# Mutating a nanobody against an iron-only hydrogenase system regulator

The target is a bacterial iron-only hydrogenase system regulator, possibly one domain of it. The site is a mostly helical surface bordered by a loop and a strand.

Target sequence: MDLRIAIVGIIVEDIKVSDKVNEVLHEYSQYIEGRMGLPKVDENVNVISIVMKAPQDEISAMTGKIGMIENVNCKAVYSRA

Starting nanobody: QVQLVESGGGSVQAGGSLRLSCAASGSTLINYRIGWFRQAPGKEREGVAALLAKWGFSYYANSVKGRFTVSLDNAKNTVYLQMNSLKPEDTALYYCAAIALDRSGRFSPSNMDYWGQGTQVTVSA

Structure prediction before any mutation:
């Protein structure tokens, strides 16, 4: 199974859901090569940038779960295969 | 293309239960993020419950958590919304919607690829 590299951008627009986002990130921590978080980029806006190295299905699972959380957007940019 | 057809809406008194169904054709729901949205008169369409069917992950809006359950019957290619302990504020037109797993982004009304026609749920006091 081939590993992929992705940059995953996460915009959290409600501080009340930050714990839910972090819960999902913890579940995938074995695949996270790097993480940068910027709290209060604007009022009630936190930004998280993640570098992942993982099978495609794991990246899709993490981004799908996070993207279903209220007031959270989550998008991936993939390296070439 | 995926076609989605909702059913199971109706009228019920507060405290009652309803089960909504969303039957899909054209593709299998296991490959989608799928879920339920609702729109009350004069309000924006909002997410209610969602399912990442491939991994069995579900998400619920805080207003329905503990009362609603989303599930998939893969053999029937149908997603269900079991609604218990219904309240008048649950009154809305309920929509089934889907987006492919390989599309990233927010699970939101503006990002869905496919929509059902909607089914009305009315909860009287």
């Amino acid at each position: 199974m081939d590993l992929r590299i992705a940059i995953v951008g996460i915009i959290v627009e409600d501080i009340k859901v930050s714990d839910k986002v972090n819960e999902v990130l913890h579940e995938y921590s074995q695949y996270i090569e790097g993480r940068m978080g910027l709290p209060k980029v604007d009022e009630n806006v936190n930004v998280i940038s993640i570098v992942m190295k993982a099978p495609q299905d794991e990246i899709s699972a993490m981004t799908g779960k996070i993207g279903m959380i209220e007031n959270v957007n989550c998008k991936a940019v993939y390296s070439r295969a | 293309q995926v076609q989605l057809v909702e059913s199971g809406g109706g009228s019920v008194q507060a405290g009652g239960s309803l089960r909504l169904s969303c039957a899909a054709s054209g593709s299998t729901l296991i490959n989608y993020r799928i879920g339920w949205f609702r729109q009350a008169p004069g309000k924006e369409r909002e997410g209610v419950a969602a399912l990442l069917a491939k991994w069995g992950f579900s998400y619920y809006a805080n207003s329905v958590k503990g009362r609603f359950t989303v599930s998939l019957d893969n053999a029937k290619n149908t997603v269900y919304l079991q609604m218990n302990s219904l309240k008048p504020e649950d009154t809305a037109l309920y929509y089934c919607a889907a987006i492919a797993l390989d599309r990233s982004g927010r699970f939101s009304p503006s990002n869905m690829d496919y929509w059902g026609q909607g089914t009305q749920v009315t909860v009287s006091a």

All structures and effects on binding here are computed, not measured. Numbering runs sequentially along each chain and follows no antibody scheme. Mutations are always in the binder, and each variant is compared with the reference, the best design so far.

## 1. R33Y/M112F

Binder Arg33 in CDR1 rests against target Gly64 and Met68, while binder Met112 in CDR3 has no stable contact. Under R33Y/M112F, predicted affinity rises sharply, and the variant becomes the reference.

Tyr33 lies against target Met68, and Phe112 makes no lasting contact. Elsewhere, binder Leu101 and Ser104 gain hydrogen bonds to target Ser60, and binder Lys65 no longer sits near the like-charged target Lys20. An aromatic ring may suit methionine better than arginine does, but neither mutation is isolated.

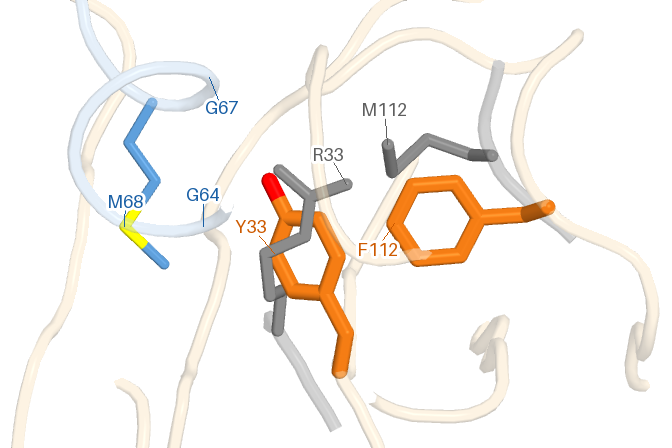
R33Y/M112F near target Gly64, Gly67 and Met68, with old side chains gray, new ones orange and target residues blue. Only one of the repeated predictions is pictured each time, with dashes for its possible hydrogen bonds; the text counts only contacts that most of the models share.

## 2. S104D

Binder Ser104 in CDR3 hydrogen-bonds to target Thr63 and the backbone of Ser60 and Gly64. The sequence containing S104D is predicted to bind far more loosely, so the reference stays.

No reliable pose emerges. In this arrangement the serine hydroxyl probably donates to backbone carbonyls, which a charged aspartate cannot do.

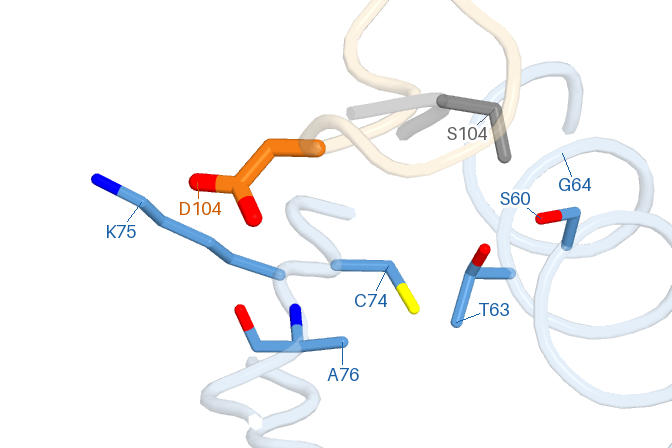
S104D laid onto the earlier pose, beside target Ser60, Thr63, Gly64 and Lys75.

## 3. W55Y

Binder Trp55 in CDR2 covers target Asp57, Ser60 and Ala61. The W55Y mutant is expected to bind more avidly than the reference and replaces it.

Tyr55 keeps that packing and adds a hydrogen bond to target Asp57, the likely source of the gain.

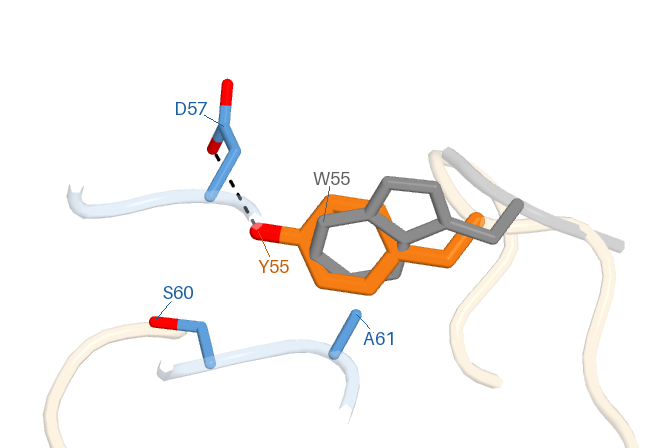
W55Y beside target Asp57, Ser60 and Ala61.

## 4. N31D/Y33R/S104D/R106N

Binder Asn31 has no steady partner, Tyr33 touches target Met68, Ser104 bonds around target Thr63, and Arg106 leans on target Asn73. Under these mutations, computed affinity falls steeply, and none is kept.

The pose shifts, and binder Lys54 and Tyr55 lose target Asp57. Arg33 still reaches target Met68, but Asp104 and Asn106 only graze the surface. The variant appears to give up polar anchors without gaining equivalents.

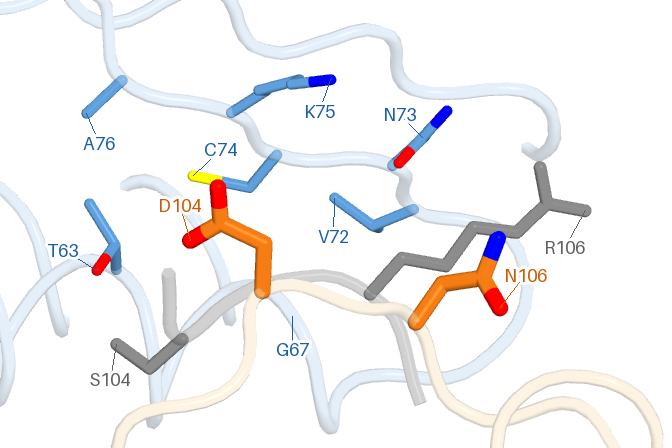
S104D/R106N near target Thr63, Gly67, Asn73 and Lys75.

## 5. L52I/S104D

Binder Leu52 in CDR2 sits on target Gly64 and Met68, and binder Ser104 bonds to target Ser60, Thr63 and Gly64. The sequence containing L52I/S104D is modelled as binding more tightly, and both mutations carry forward.

In a shifted pose, Ile52 also reaches target Lys65, and Asp104 forms a salt bridge with target Lys75. Binder Ala50 meets target Met68, while binder Lys54 and Tyr55 let go of target Asp57. Since aspartate fares poorly in variants 2 and 4, the branched isoleucine may favor a seating where that charge finds a partner.

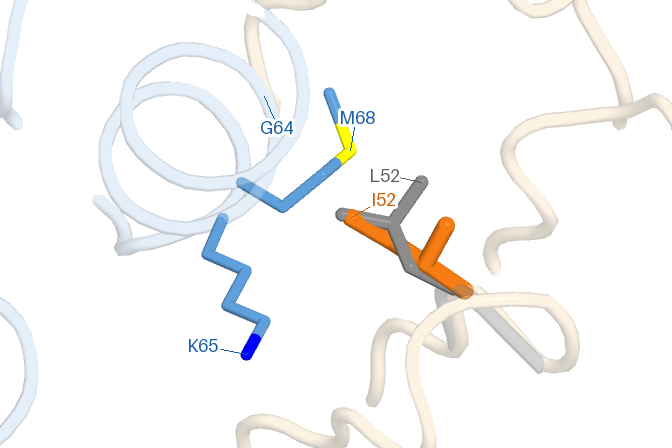
L52I beside target Gly64, Lys65 and Met68, with the old binder laid onto the new pose.

## 6. I52L/R106N

Binder Ile52 contacts target Gly64, Lys65 and Met68, and binder Arg106 touches target Asn73. The I52L/R106N mutant is expected to bind far less avidly than the reference and is dropped.

The complex has no dependable pose. As in variants 2 and 4, binder Leu52 is paired with Asp104, which suggests an unfavorable combination, though R106N may contribute.

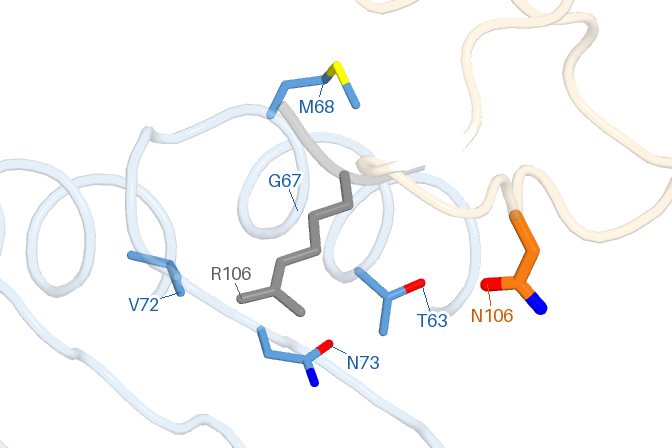
R106N laid onto the earlier pose, near target Gly67, Met68 and Asn73.

## 7. G56D/S58T/A100D/R106N

Binder Gly56 and Ala100 lack stable contacts, the Ser58 backbone bonds to target Lys20, and Arg106 rests on target Asn73. Under these mutations, predicted affinity goes up, and all four enter the reference.

Thr58 keeps the backbone bond, Asp56 and Asp100 find no steady partner, and Asn106 only brushes target Gly67 and Met68. These contacts do not explain the gain.

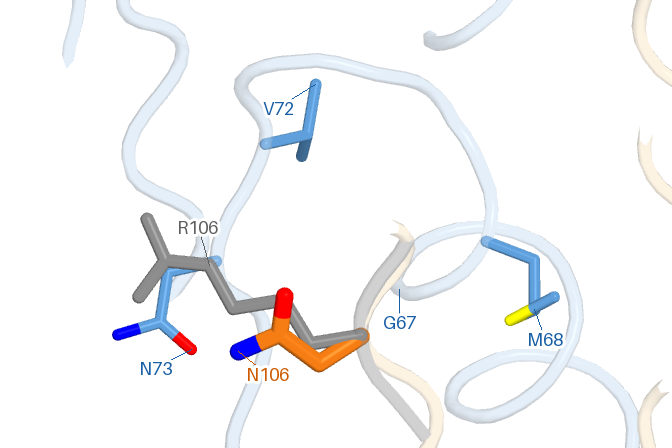
R106N near target Gly67, Met68, Val72 and Asn73.

## 8. Y33R/Y55F

Binder Tyr33 covers target Gly64 and Met68, and binder Tyr55 lies against target Ala61 and Lys65. The sequence containing Y33R/Y55F is predicted to bind much more loosely and is set aside.

Phe55 keeps the same neighbors, whereas Arg33 retains only target Met68. Poorer packing at position 33 is a plausible cause, although the lost hydroxyl at 55 cannot be excluded.

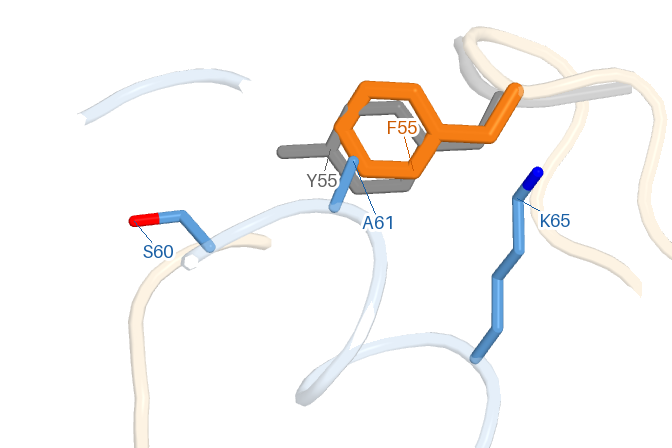
Y55F beside target Ser60, Ala61 and Lys65.

## 9. Y55F/T58S/D104S/N106R

Binder Tyr55 touches target Ala61 and Lys65, and Thr58 bonds to target Lys20. Binder Asp104 pairs with target Lys75, and Asn106 skims target Gly67 and Met68. This mutant is expected to bind far less avidly than the reference, which stands.

The pose shifts, with Ser104 and Arg106 regaining their earlier partners and Phe55 covering target Asp57, Ser60 and Ala61. The salt bridge to target Lys75 and the contacts with target Lys20 disappear, and the restored contacts apparently do not compensate.

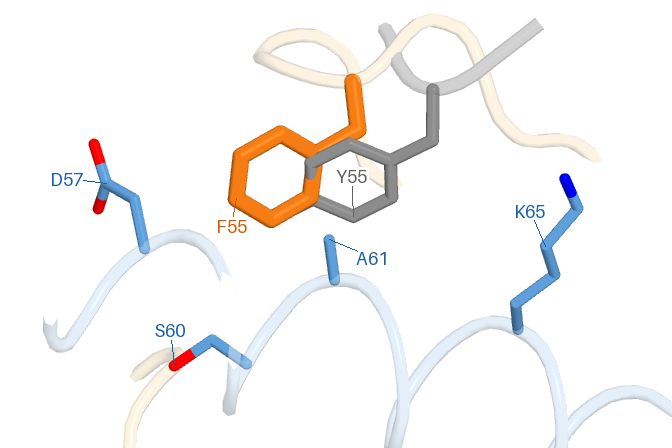
Y55F near target Asp57, Ser60, Ala61 and Lys65.

## 10. F57V/Y59K

Binder Phe57 lies against target Lys20 and Lys65. Binder Tyr59 contacts target Val17, Ile69 and Glu70, hydrogen-bonding to the last. Under F57V/Y59K, computed affinity drops sharply, so both aromatics stay.

No convincing pose forms. Valine is probably too short to replace the ring, and lysine, despite the nearby glutamate, may be repelled by target Lys20.

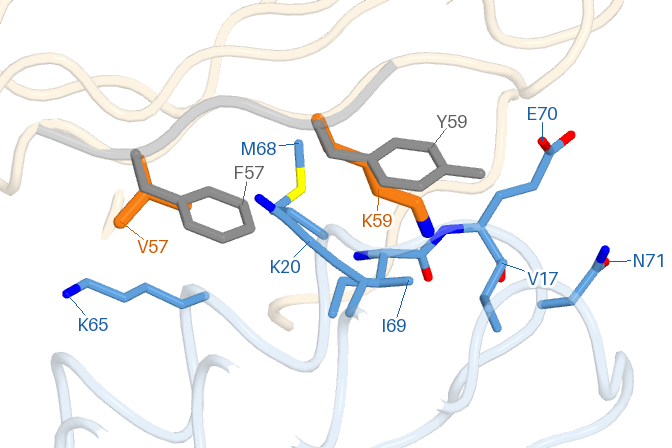
F57V/Y59K laid onto the earlier pose, near target Val17, Lys20, Lys65 and Glu70.

## 11. Y33R/Y55R/Y59G/G105F

Binder Tyr33, Tyr55 and Tyr59 cover patches around target Met68, Ala61 and Glu70 respectively, while binder Gly105 grazes target Gly64, Gly67 and Met68. The sequence containing these mutations is predicted to bind far more loosely and is discarded.

Its placement is uncertain. Removing three rings, adding positive charge near target lysines and enlarging a glycine could each be costly.

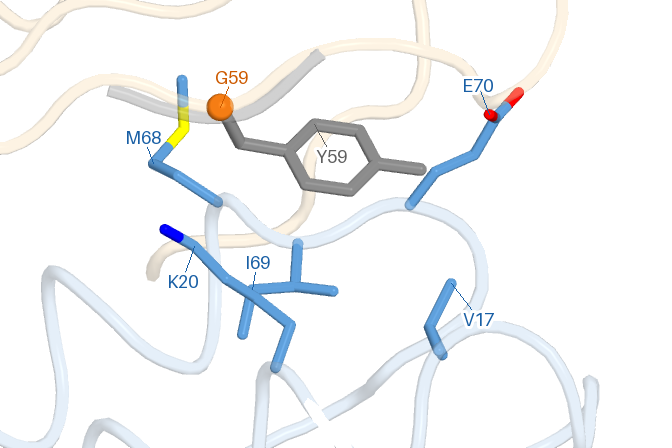
Y59G laid onto the earlier pose, near target Val17, Ile69 and Glu70.

## 12. Y33F/F112W

Binder Tyr33 sits on target Gly64 and Met68, and binder Phe112 by now also touches that methionine. The Y33F/F112W mutant is expected to bind much less avidly than the reference and is not kept.

No trustworthy pose results, although both residues remain aromatic. The tyrosine hydroxyl may matter, or tryptophan may be too bulky.

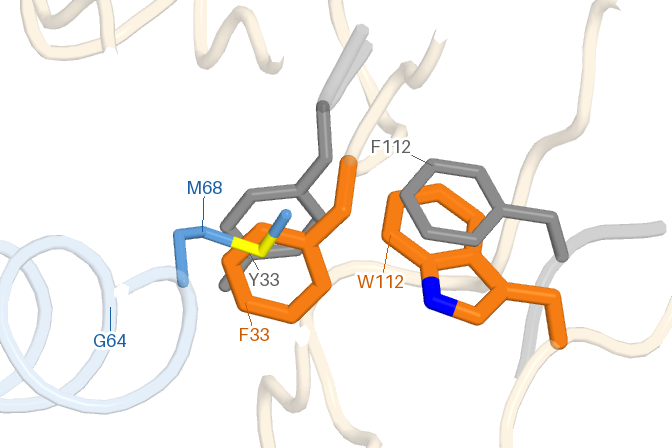
Y33F/F112W beside target Gly64 and Met68.

## 13. F107L

Binder Phe107 in CDR3 rests on target Met68 and Glu70 and shares a backbone hydrogen bond with target Gly67. Under F107L, predicted affinity goes down, and phenylalanine stays.

Leu107 preserves these contacts, but binder Tyr59 loses target Val17. The larger, flat ring may help hold the neighboring interface in place.

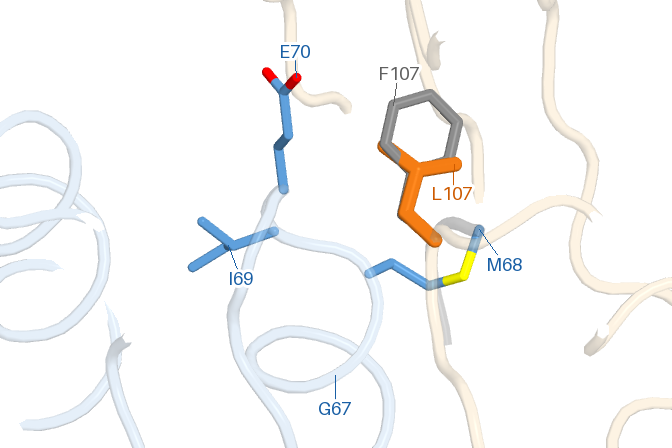
F107L beside target Gly67, Met68, Ile69 and Glu70.

## 14. Y33M

Binder Tyr33, lying over target Gly64 and Met68, is mutated alone. The sequence containing Y33M is modelled as binding far more loosely, leaving the reference unchanged.

There is no reliable pose to inspect. Hydrophobicity alone seems insufficient, since flexible methionine supplies neither the ring nor the hydroxyl.

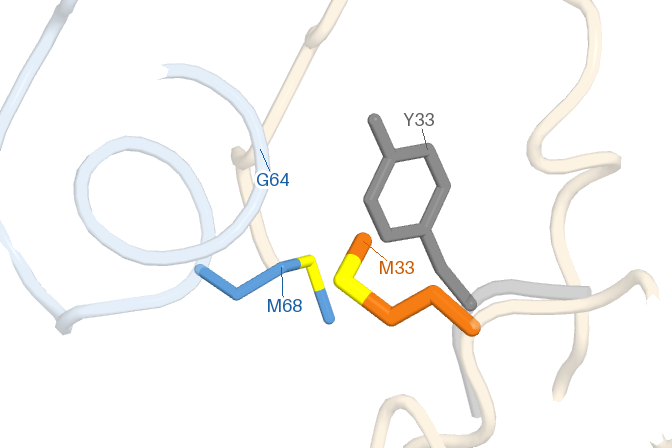
Y33M laid onto the earlier pose, beside target Gly64 and Met68.

## 15. G105D

Binder Gly105 lightly touches target Gly64, Gly67 and Met68. The G105D mutant is expected to bind far less avidly than the reference, so glycine remains.

The binder finds no clear placement. Aspartate may crowd the helix, bury an unpaired charge or disturb a loop shape that needs glycine.

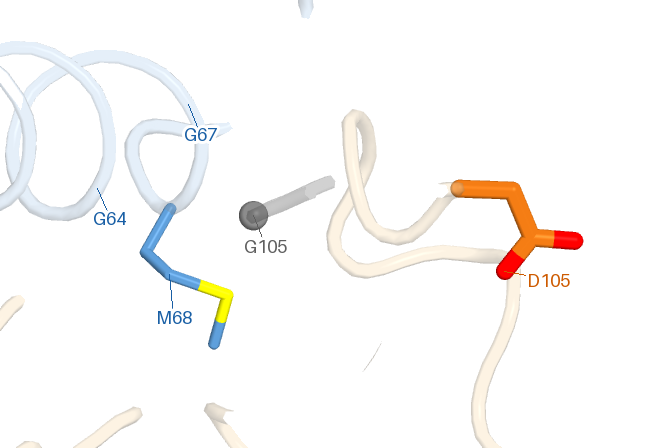
G105D laid onto the earlier pose, near target Gly64, Gly67 and Met68.

## 16. A50L

Binder Ala50 in CDR2 touches target Met68. Under A50L, computed affinity falls steeply, and alanine is retained.

No dependable pose emerges. Leucine probably overfills a space that suits a methyl group.

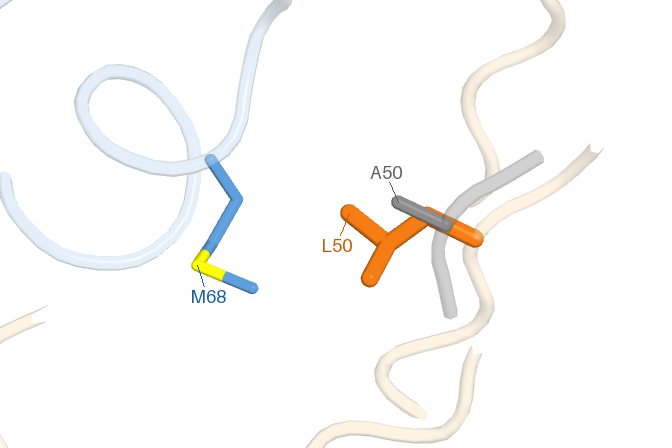
A50L beside target Met68.

## What the predictions favor

The best design is variant 7, predicted to bind far more tightly than the start and modelled with a confident interface. It carries R33Y/L52I/W55Y/G56D/S58T/A100D/S104D/R106N/M112F.

Final sequence: QVQLVESGGGSVQAGGSLRLSCAASGSTLINYYIGWFRQAPGKEREGVAALIAKYDFTYYANSVKGRFTVSLDNAKNTVYLQMNSLKPEDTALYYCAAIDLDRDGNFSPSNFDYWGQGTQVTVSA

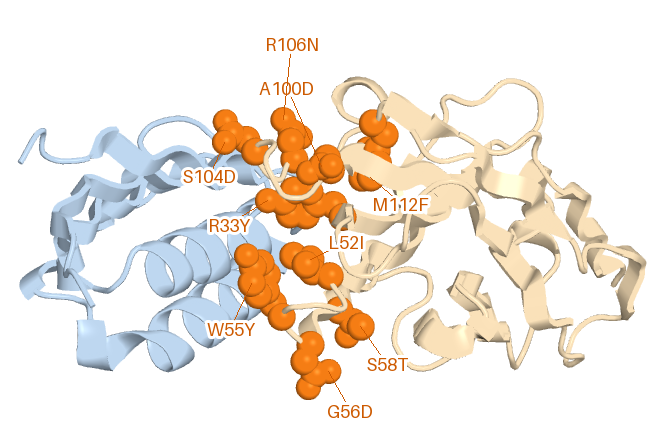
The final complex, with the target pale blue, the binder pale orange and side chains that differ from the start as orange spheres.

The predictions favor a closely fitted, largely aromatic pocket around target Met68, built from binder Tyr33, Ala50, Ile52, Phe107 and Phe112. Single mutations support tyrosine at 33, a small residue at 50, phenylalanine at 107 and glycine at nearby 105.

Around this pocket, they favor binder Tyr55 on target Ala61 and Lys65, binder Phe57 against target Lys20 and Lys65, and binder Tyr59 bonded to target Glu70. The backbones of binder Thr58 and Phe107 anchor to target Lys20 and Gly67. Binder Asp104 pairs with target Lys75, but appears in improved designs only alongside Ile52.

The predictions disfavor extra bulk at 50, aspartate at 105, Leu52 combined with Asp104, and non-aromatic replacements for the interface rings, though at 55, 57 and 59 that last evidence comes only from combined mutations.